Scientist: How does an antibody grip a surface rich in glutamate, serine, threonine and glycine, with little hydrophobic area to bury? That is the problem at this site on a cupin domain-containing protein from Halobacteria.

The target is: MPKVGIGVTDGPREATINRSEANPLLPEDGGMTVETVTPDELEAAESTPGVVRETVFETANNVMVRSRVAPGTTTGWHHHGDRHVYGYVIEGSGAVEYGSSGGETAETSTGEFFYISPGTVHRDINPTSEETVVLVNFVGTGPAVVNVDGPGAE

The starting Fv is: VH: QVQLQQSGPRLVRPSQTLSLTCAISGDSVGRRFVTWSWIRQSPSRGLEWLGRTFYASKWYNDYAVSVKSRITVNPDTSRNQFTLQLNSVTPEDTALYYCARQSYRGGGGAFDYWGQGTLVTVSS VL: QSALTQPASVSGSPGQSITISCTGTSSDVRGADLVSWYQQHPDKAPKVLLYDATRRASGVSSRFSGSKSGNTASLTISGLQAEDQADYHCSSFNAKPLWVFGGGTKLTVL

Computed backbone of the complex, before any changes:
Amino acid sequence: MPKVGIGVTDGPREATINRSEANPLLPEDGGMTVETVTPDELEAAESTPGVVRETVFETANNVMVRSRVAPGTTTGWHHHGDRHVYGYVIEGSGAVEYGSSGGETAETSTGEFFYISPGTVHRDINPTSEETVVLVNFVGTGPAVVNVDGPGAE
Amino acid sequence: QVQLQQSGPRLVRPSQTLSLTCAISGDSVGRRFVTWSWIRQSPSRGLEWLGRTFYASKWYNDYAVSVKSRITVNPDTSRNQFTLQLNSVTPEDTALYYCARQSYRGGGGAFDYWGQGTLVTVSS
Amino acid sequence: QSALTQPASVSGSPGQSITISCTGTSSDVRGADLVSWYQQHPDKAPKVLLYDATRRASGVSSRFSGSKSGNTASLTISGLQAEDQADYHCSSFNAKPLWVFGGGTKLTVL
């Protein structure tokens, strides 16, 4: 099961996923509604080397992102604080390395799903020669990405 | 225990095709996200990665720019092996050829198992 | 031509520590985070020592350690022994799914 790298930054620090101006926050106080967005309407938000994130929808407790992971990308080590991460691979293949020594691997491909629990240190890898596209929900509150130096207490 | 056993001719004439085989035991050439590479070594160039084949959602092949127009790397799942074919060789292709496995398990993609090496001389 | 630069040779006496550097010299080479290190004795295939710049492969002595800073990774061998005399290679993965190797470093144990 991949993942998609979500780290925004430079060394260990917290980051927040920014919304694109093309994808405004859904109304807090609207009545019942249905909202749609086309891929053409998505704009890149904050990104890290090799990963472009496009905010699809954002509500009080969830940020839905479409992430595009360039060929050969390996992200830095990170976790998502208190947020739960639910993912689906739209196209491509990827891997997530995790575990206290970094030796565990979860691999996913087109049409497969993944979940990353709060506080789980991991990194995301696209070892292929093609872009990988993933839909990700960051459920919860607080910082979306906390970069760390490595797995476990490294 | 993973082992890589190489075979193939050691002398090839200029303009001909160099072909080598790497047989795998203790692993599968089709195992997802494990890559199978060819690497060569010469005194003038050191170690030089040539290309790979691997399976993820499909079979992928990637080749070094320097040989991209002449190289093919093919898996053979029925015999659990993979091959190198390098066309139109010249004396500059004289080198010690290795096959190697690479796994993304445990980090950045190191070549953790190597074949024994095949010294190929390209000479008329 | 290698995109990774290593010194051509280094030497040390038994019991000493030595360090071998590996520096990216091309815009296509990522930083030091994805460097792996290999030991190669004469007439033998390379053997992986370190991956991810700092992590030891299984069965590798704790005398071998790695570090990184910017675009430079370093291999340190402490408590040099005669059998450490070998060639040492670094490699890295660039963004055009290519693997590159350094030019190699010959270690002589005096």

Colleague: Every structure and binding effect here is computed, not measured. Binder residues carry HC or LC for heavy or light chain, numbered sequentially along each, and residues without a prefix are the target's.

Scientist: HC Phe33, in CDR-H1, rests against Ser93, Gly94, Glu107 and Pro127. What does HC Phe33Asn do?

Colleague: It scores far below the starting design, and the complex cannot be modelled reliably. A small polar amide probably cannot replace the ring's nonpolar contact with that patch.

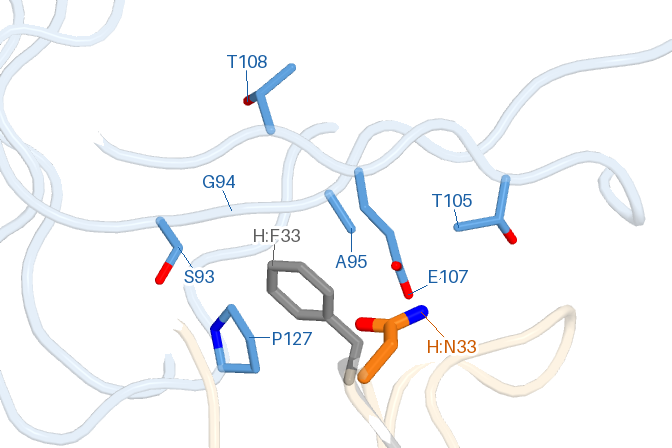
HC Phe33Asn is shown near Ser93, Gly94, Glu107 and Pro127, with the old side chain gray, the new one orange and target residues blue. The close-ups each come from a single predicted structure, whose polar contacts are dashed; some don't hold up in repeat predictions, and the text doesn't count them.

Scientist: In CDR-H2, HC Tyr60 lies against Thr128 and Glu130. What about HC Tyr60His?

Colleague: Predicted binding is much weaker, with no dependable placement of the antibody. The smaller, more polar imidazole may cover this target loop less well.

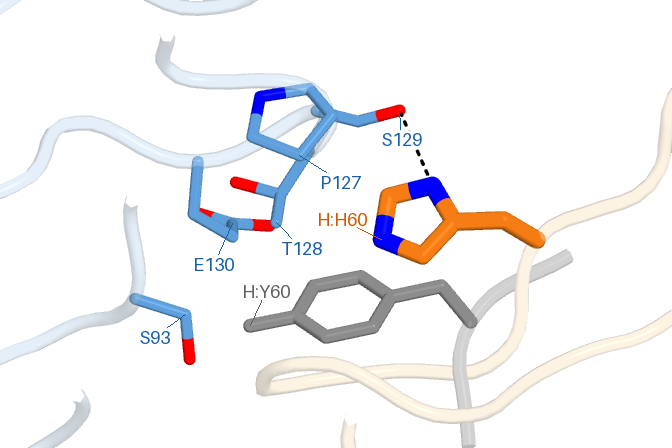
HC Tyr60His is shown with Thr128, Ser129 and Glu130.

Scientist: Suppose it comes paired, as HC Tyr60His + LC Arg30Tyr? The CDR-L1 arginine has no consistent target contact.

Colleague: The pair also scores far below the start, and its binding geometry is uncertain. HC Tyr60His could account for that alone, so all we learn of LC Arg30Tyr is that it offers no rescue.

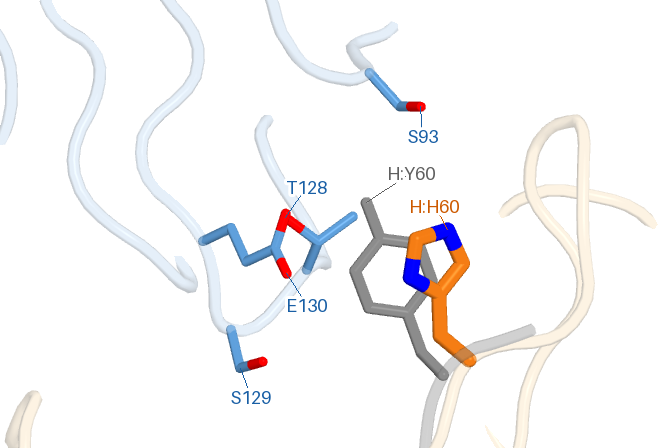
HC Tyr60His appears beside Ser93, Thr128, Ser129 and Glu130.

Scientist: And LC Arg30Lys alone, keeping the charge at that position?

Colleague: It is expected to hurt, so the start remains the running best. No clear binding mode emerges, and with no steady contact to lose, the contacts don't explain the result.

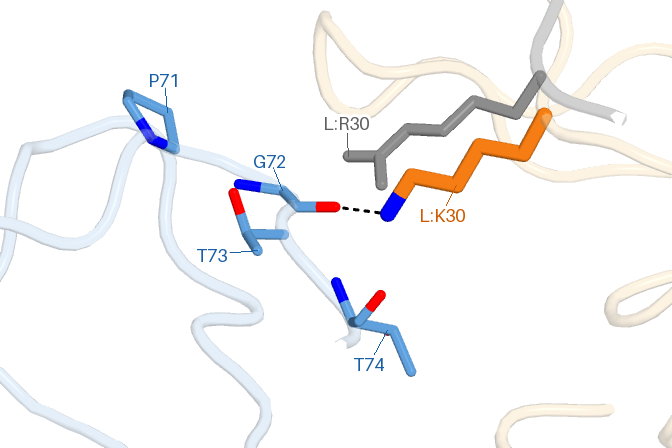
LC Arg30Lys is shown with the target stretch from Pro71 to Thr74.

Scientist: HC Ser57, in CDR-H2, hydrogen-bonds to Ser93 through both backbone and side chain. How does HC Ser57Glu fare?

Colleague: It is predicted to bind far better and becomes the running best. The glutamate keeps both bonds and also lies against Gly92. In CDR-H3, HC Tyr104 gains packing with Ala95 and Thr105 and a hydrogen bond to Glu107, while HC Gly107 loses its backbone bond to Glu97. The longer side chain may seat the antibody more snugly, despite bringing negative charge to an acidic surface.

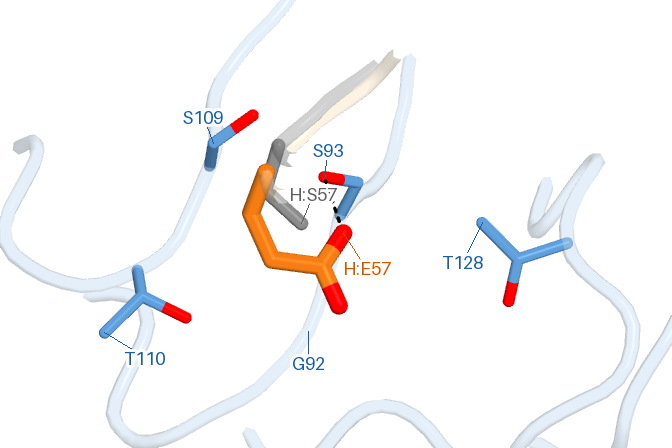
HC Ser57Glu is shown among Gly92, Ser93, Ser109 and Thr110.

Scientist: In that design's CDR-H3, the backbones of HC Gly106 and HC Gly107 hydrogen-bond to Glu97 and Thr74, respectively. What happens with HC Gly106Arg + HC Gly107Met?

Colleague: The pair is predicted to be strongly deleterious, leaving no trustworthy model of the complex. Glycine permits tight turns and close backbone approach, which bulky side chains may prevent, though neither substitution is tested alone.

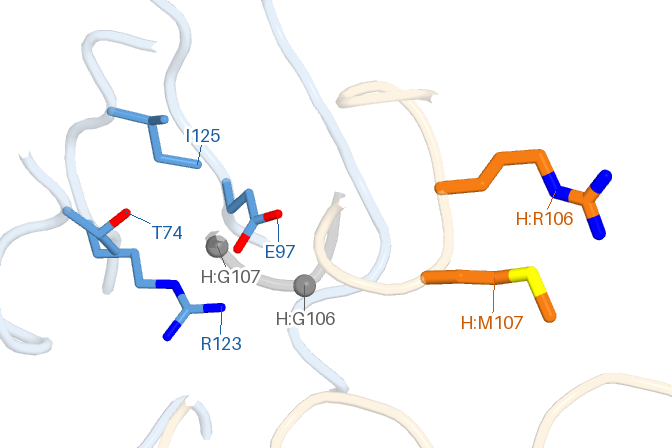
HC Gly106Arg + HC Gly107Met is overlaid on the earlier design's pose, near Thr74, Glu97, Arg123 and Ile125.

Scientist: HC Glu57 contacts Gly92 and Ser93, while HC Arg105 in CDR-H3 only grazes Glu97 and Thr105. What of HC Glu57Arg + HC Arg105Tyr?

Colleague: It scores far below the running best, and its contacts cannot be assigned. Giving up the favorable glutamate is a plausible cause, but removing a positive charge near Glu97 could matter too.

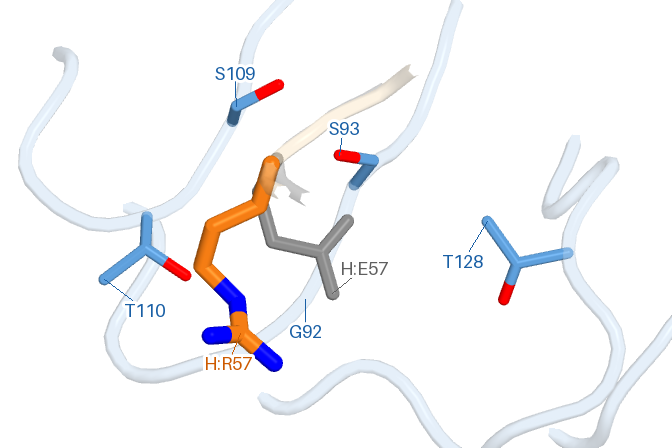
HC Glu57Arg is laid onto the earlier design's pose beside Gly92, Ser93, Ser109 and Thr110.

Scientist: Take HC Gly107Arg + LC Phe93Leu. The glycine bonds to Thr74, and the CDR-L3 phenylalanine sits against Gly72.

Colleague: Predicted binding is weaker. HC Arg107 hardly reaches Glu97, and LC Leu93 only brushes Gly72. LC Pro97 picks up contact with Gly72, but HC Tyr104 loses its packing with Ala95 and Thr105 and its bond to Glu107. The pair seems to trade close contacts for loose ones and disturb CDR-H3.

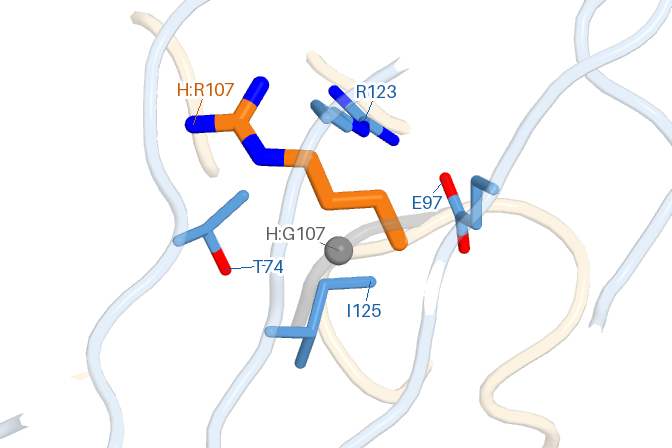
HC Gly107Arg is shown with Thr74, Glu97, Arg123 and Ile125.

Scientist: How about HC Phe33Leu + LC Phe93Gln? The first ring covers Ser93, Gly94, Glu107 and Pro127, and the second meets Gly72.

Colleague: This is predicted to bind better, and both substitutions join HC Glu57 in the running best. HC Leu33 retains contact with Glu107 and Pro127, and LC Gln93 hydrogen-bonds to the Gly72 backbone. HC Arg32 gains packing and a salt bridge with Glu107, while LC Arg55 exchanges a bond to the Ser101 backbone for a salt bridge with Glu97. Leucine probably preserves enough nonpolar contact while glutamine satisfies exposed backbone, but the credit cannot be divided.

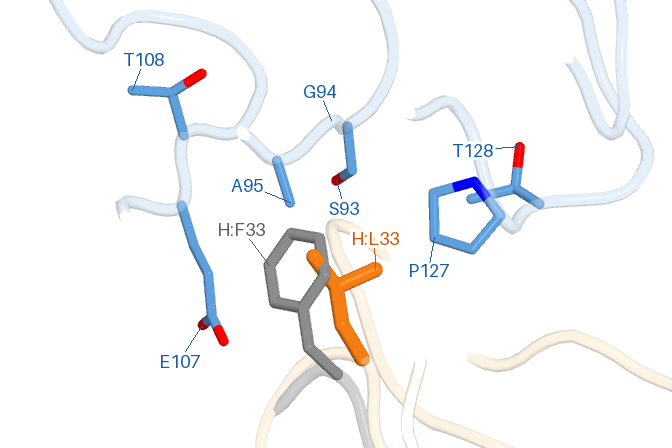
HC Phe33Leu appears with Ser93, Gly94, Glu107 and Pro127.

Scientist: HC Tyr60 still lies on Thr128 and Glu130, and HC Gly107 now skims Thr74, Arg123 and Ile125. What does HC Tyr60Arg + HC Gly107Pro give?

Colleague: Much weaker predicted binding. HC Arg60 keeps Thr128 and forms a salt bridge with Glu130, but HC Pro107 makes no lasting contact. HC Leu33 shifts from Pro127 to Ala95, and HC Glu57 from Gly92 toward Ser109 and Thr110. The new salt bridge apparently cannot offset losing the ring, stiffening the loop, or both.

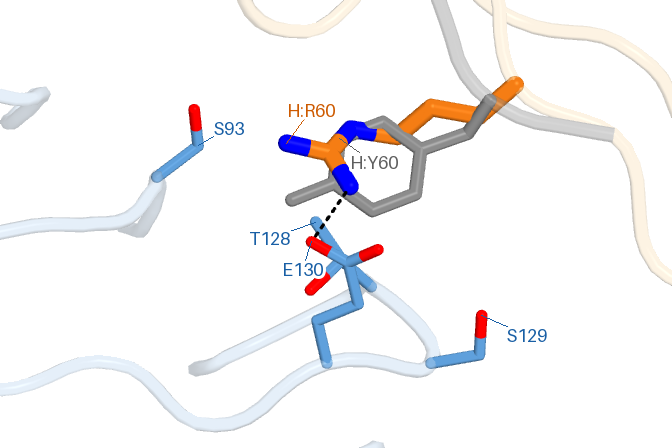
HC Tyr60Arg is shown beside Thr128, Ser129 and Glu130.

Scientist: And HC Tyr60Phe + HC Gly106Phe, changing that same tyrosine and the glycine whose backbone bonds to Glu97?

Colleague: That is expected to hurt badly. HC Phe60 still meets Thr128 and Glu130, but HC Phe106 has no stable contact. HC Arg32 loses its Ser109 bond, and HC Glu57 moves toward Ser109 and Thr110, giving up Gly92 and its backbone bond to Ser93. I suspect the lost glycine, although this round cannot exclude a role for the tyrosine hydroxyl.

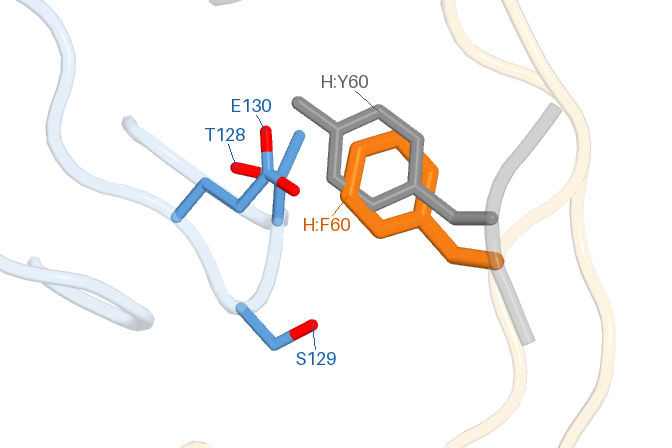
HC Tyr60Phe appears with Thr128, Ser129 and Glu130.

Scientist: HC Arg32, in CDR-H1, forms salt bridges with Glu107 and Glu112, lies along Glu107, and hydrogen-bonds to its backbone and to Ser109. HC Phe54, in CDR-H2, touches Thr128. What about HC Arg32Leu + HC Phe54Tyr?

Colleague: The pair is predicted to bind far worse. HC Tyr54 keeps Thr128 and adds hydrogen bonds to Ser129, but HC Leu32 retains only packing with Glu107. HC Glu57 also leaves Gly92 and Ser93 for Thr110. Losing the arginine's polar network probably outweighs the added bonds, though the substitutions are not separated.

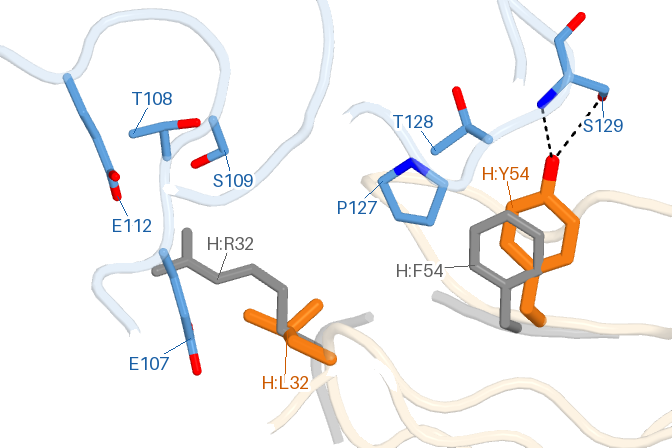
HC Arg32Leu + HC Phe54Tyr is shown with Glu107, Ser109, Glu112, Thr128 and Ser129.

Scientist: HC Tyr104 nestles against Ala95, Thr105, Glu107, Ile125 and Pro127, hydrogen-bonding to Thr105 and Glu107. How does HC Tyr104Arg compare?

Colleague: It falls far below the running best, with no convincing bound arrangement. Arginine could in principle pair with Glu107, but likely cannot reproduce the ring's fit against the nonpolar Ala95, Ile125 and Pro127.

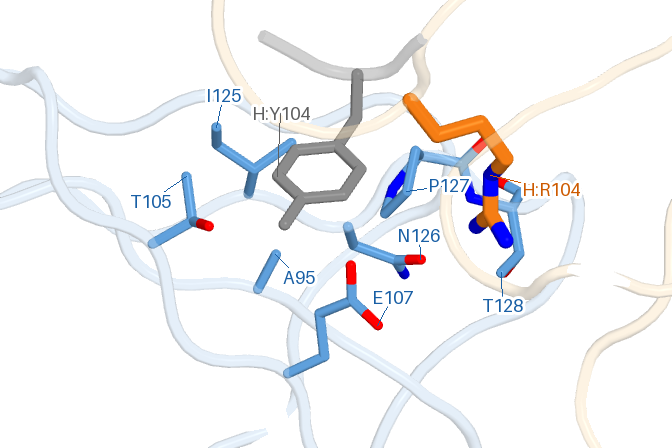
HC Tyr104Arg is overlaid on the earlier design's pose among Ala95, Thr105, Glu107, Ile125 and Pro127.

Scientist: What about HC Arg32His, at the arginine that engages Glu107, Ser109 and Glu112?

Colleague: It is predicted to be roughly neutral, and the running best keeps arginine. Histidine loses the salt bridges but hydrogen-bonds to Glu107 and Ser109. HC Glu57 shifts toward Ser109 and Thr110, away from Gly92 and the like-charged Glu130. This suggests that hydrogen bonding matters more than positive charge at HC position 32.

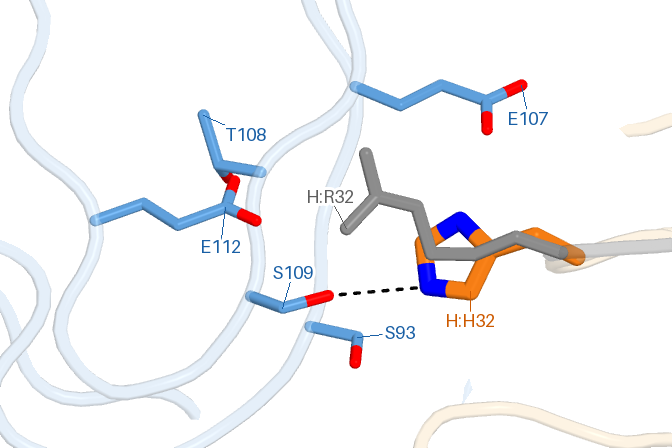
HC Arg32His is shown beside Glu107, Ser109 and Glu112.

Scientist: Which design comes out best overall?

Colleague: HC Phe33Leu + HC Ser57Glu + LC Phe93Gln, which is predicted to bind far better than the start and has a confidently modelled interface.

Its sequence is: VH: QVQLQQSGPRLVRPSQTLSLTCAISGDSVGRRLVTWSWIRQSPSRGLEWLGRTFYAEKWYNDYAVSVKSRITVNPDTSRNQFTLQLNSVTPEDTALYYCARQSYRGGGGAFDYWGQGTLVTVSS VL: QSALTQPASVSGSPGQSITISCTGTSSDVRGADLVSWYQQHPDKAPKVLLYDATRRASGVSSRFSGSKSGNTASLTISGLQAEDQADYHCSSQNAKPLWVFGGGTKLTVL

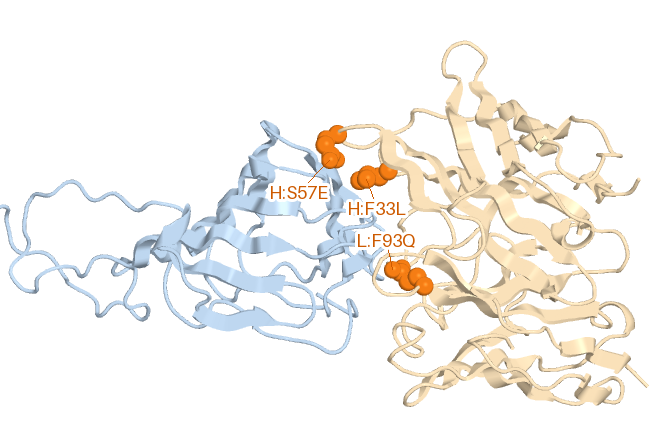
The whole final complex is shown with the target pale blue, the binder pale orange and the side chains that differ from the start as orange spheres.

Scientist: So what does this target want from a binder?

Colleague: The predictions favor covering its small nonpolar patch around Pro127 with HC Tyr104 and a hydrophobic residue, leucine or phenylalanine, at HC position 33, while HC Tyr60 lies along Thr128 and Glu130. Around these they favor hydrogen-bonding groups: HC Glu57 at Ser93, the clearest single gain; arginine or histidine at HC position 32, facing Glu107 and Ser109; and possibly LC Gln93 at the Gly72 backbone.

They disfavor asparagine at HC position 33, histidine at HC position 60 and lysine in place of LC Arg30. They also favor keeping HC Gly106 and HC Gly107, though that evidence comes only from paired substitutions. And they argue against adding positive charge simply because the site is acidic: every variant that introduces an arginine scores below its running best, so fit appears to count for more than overall charge.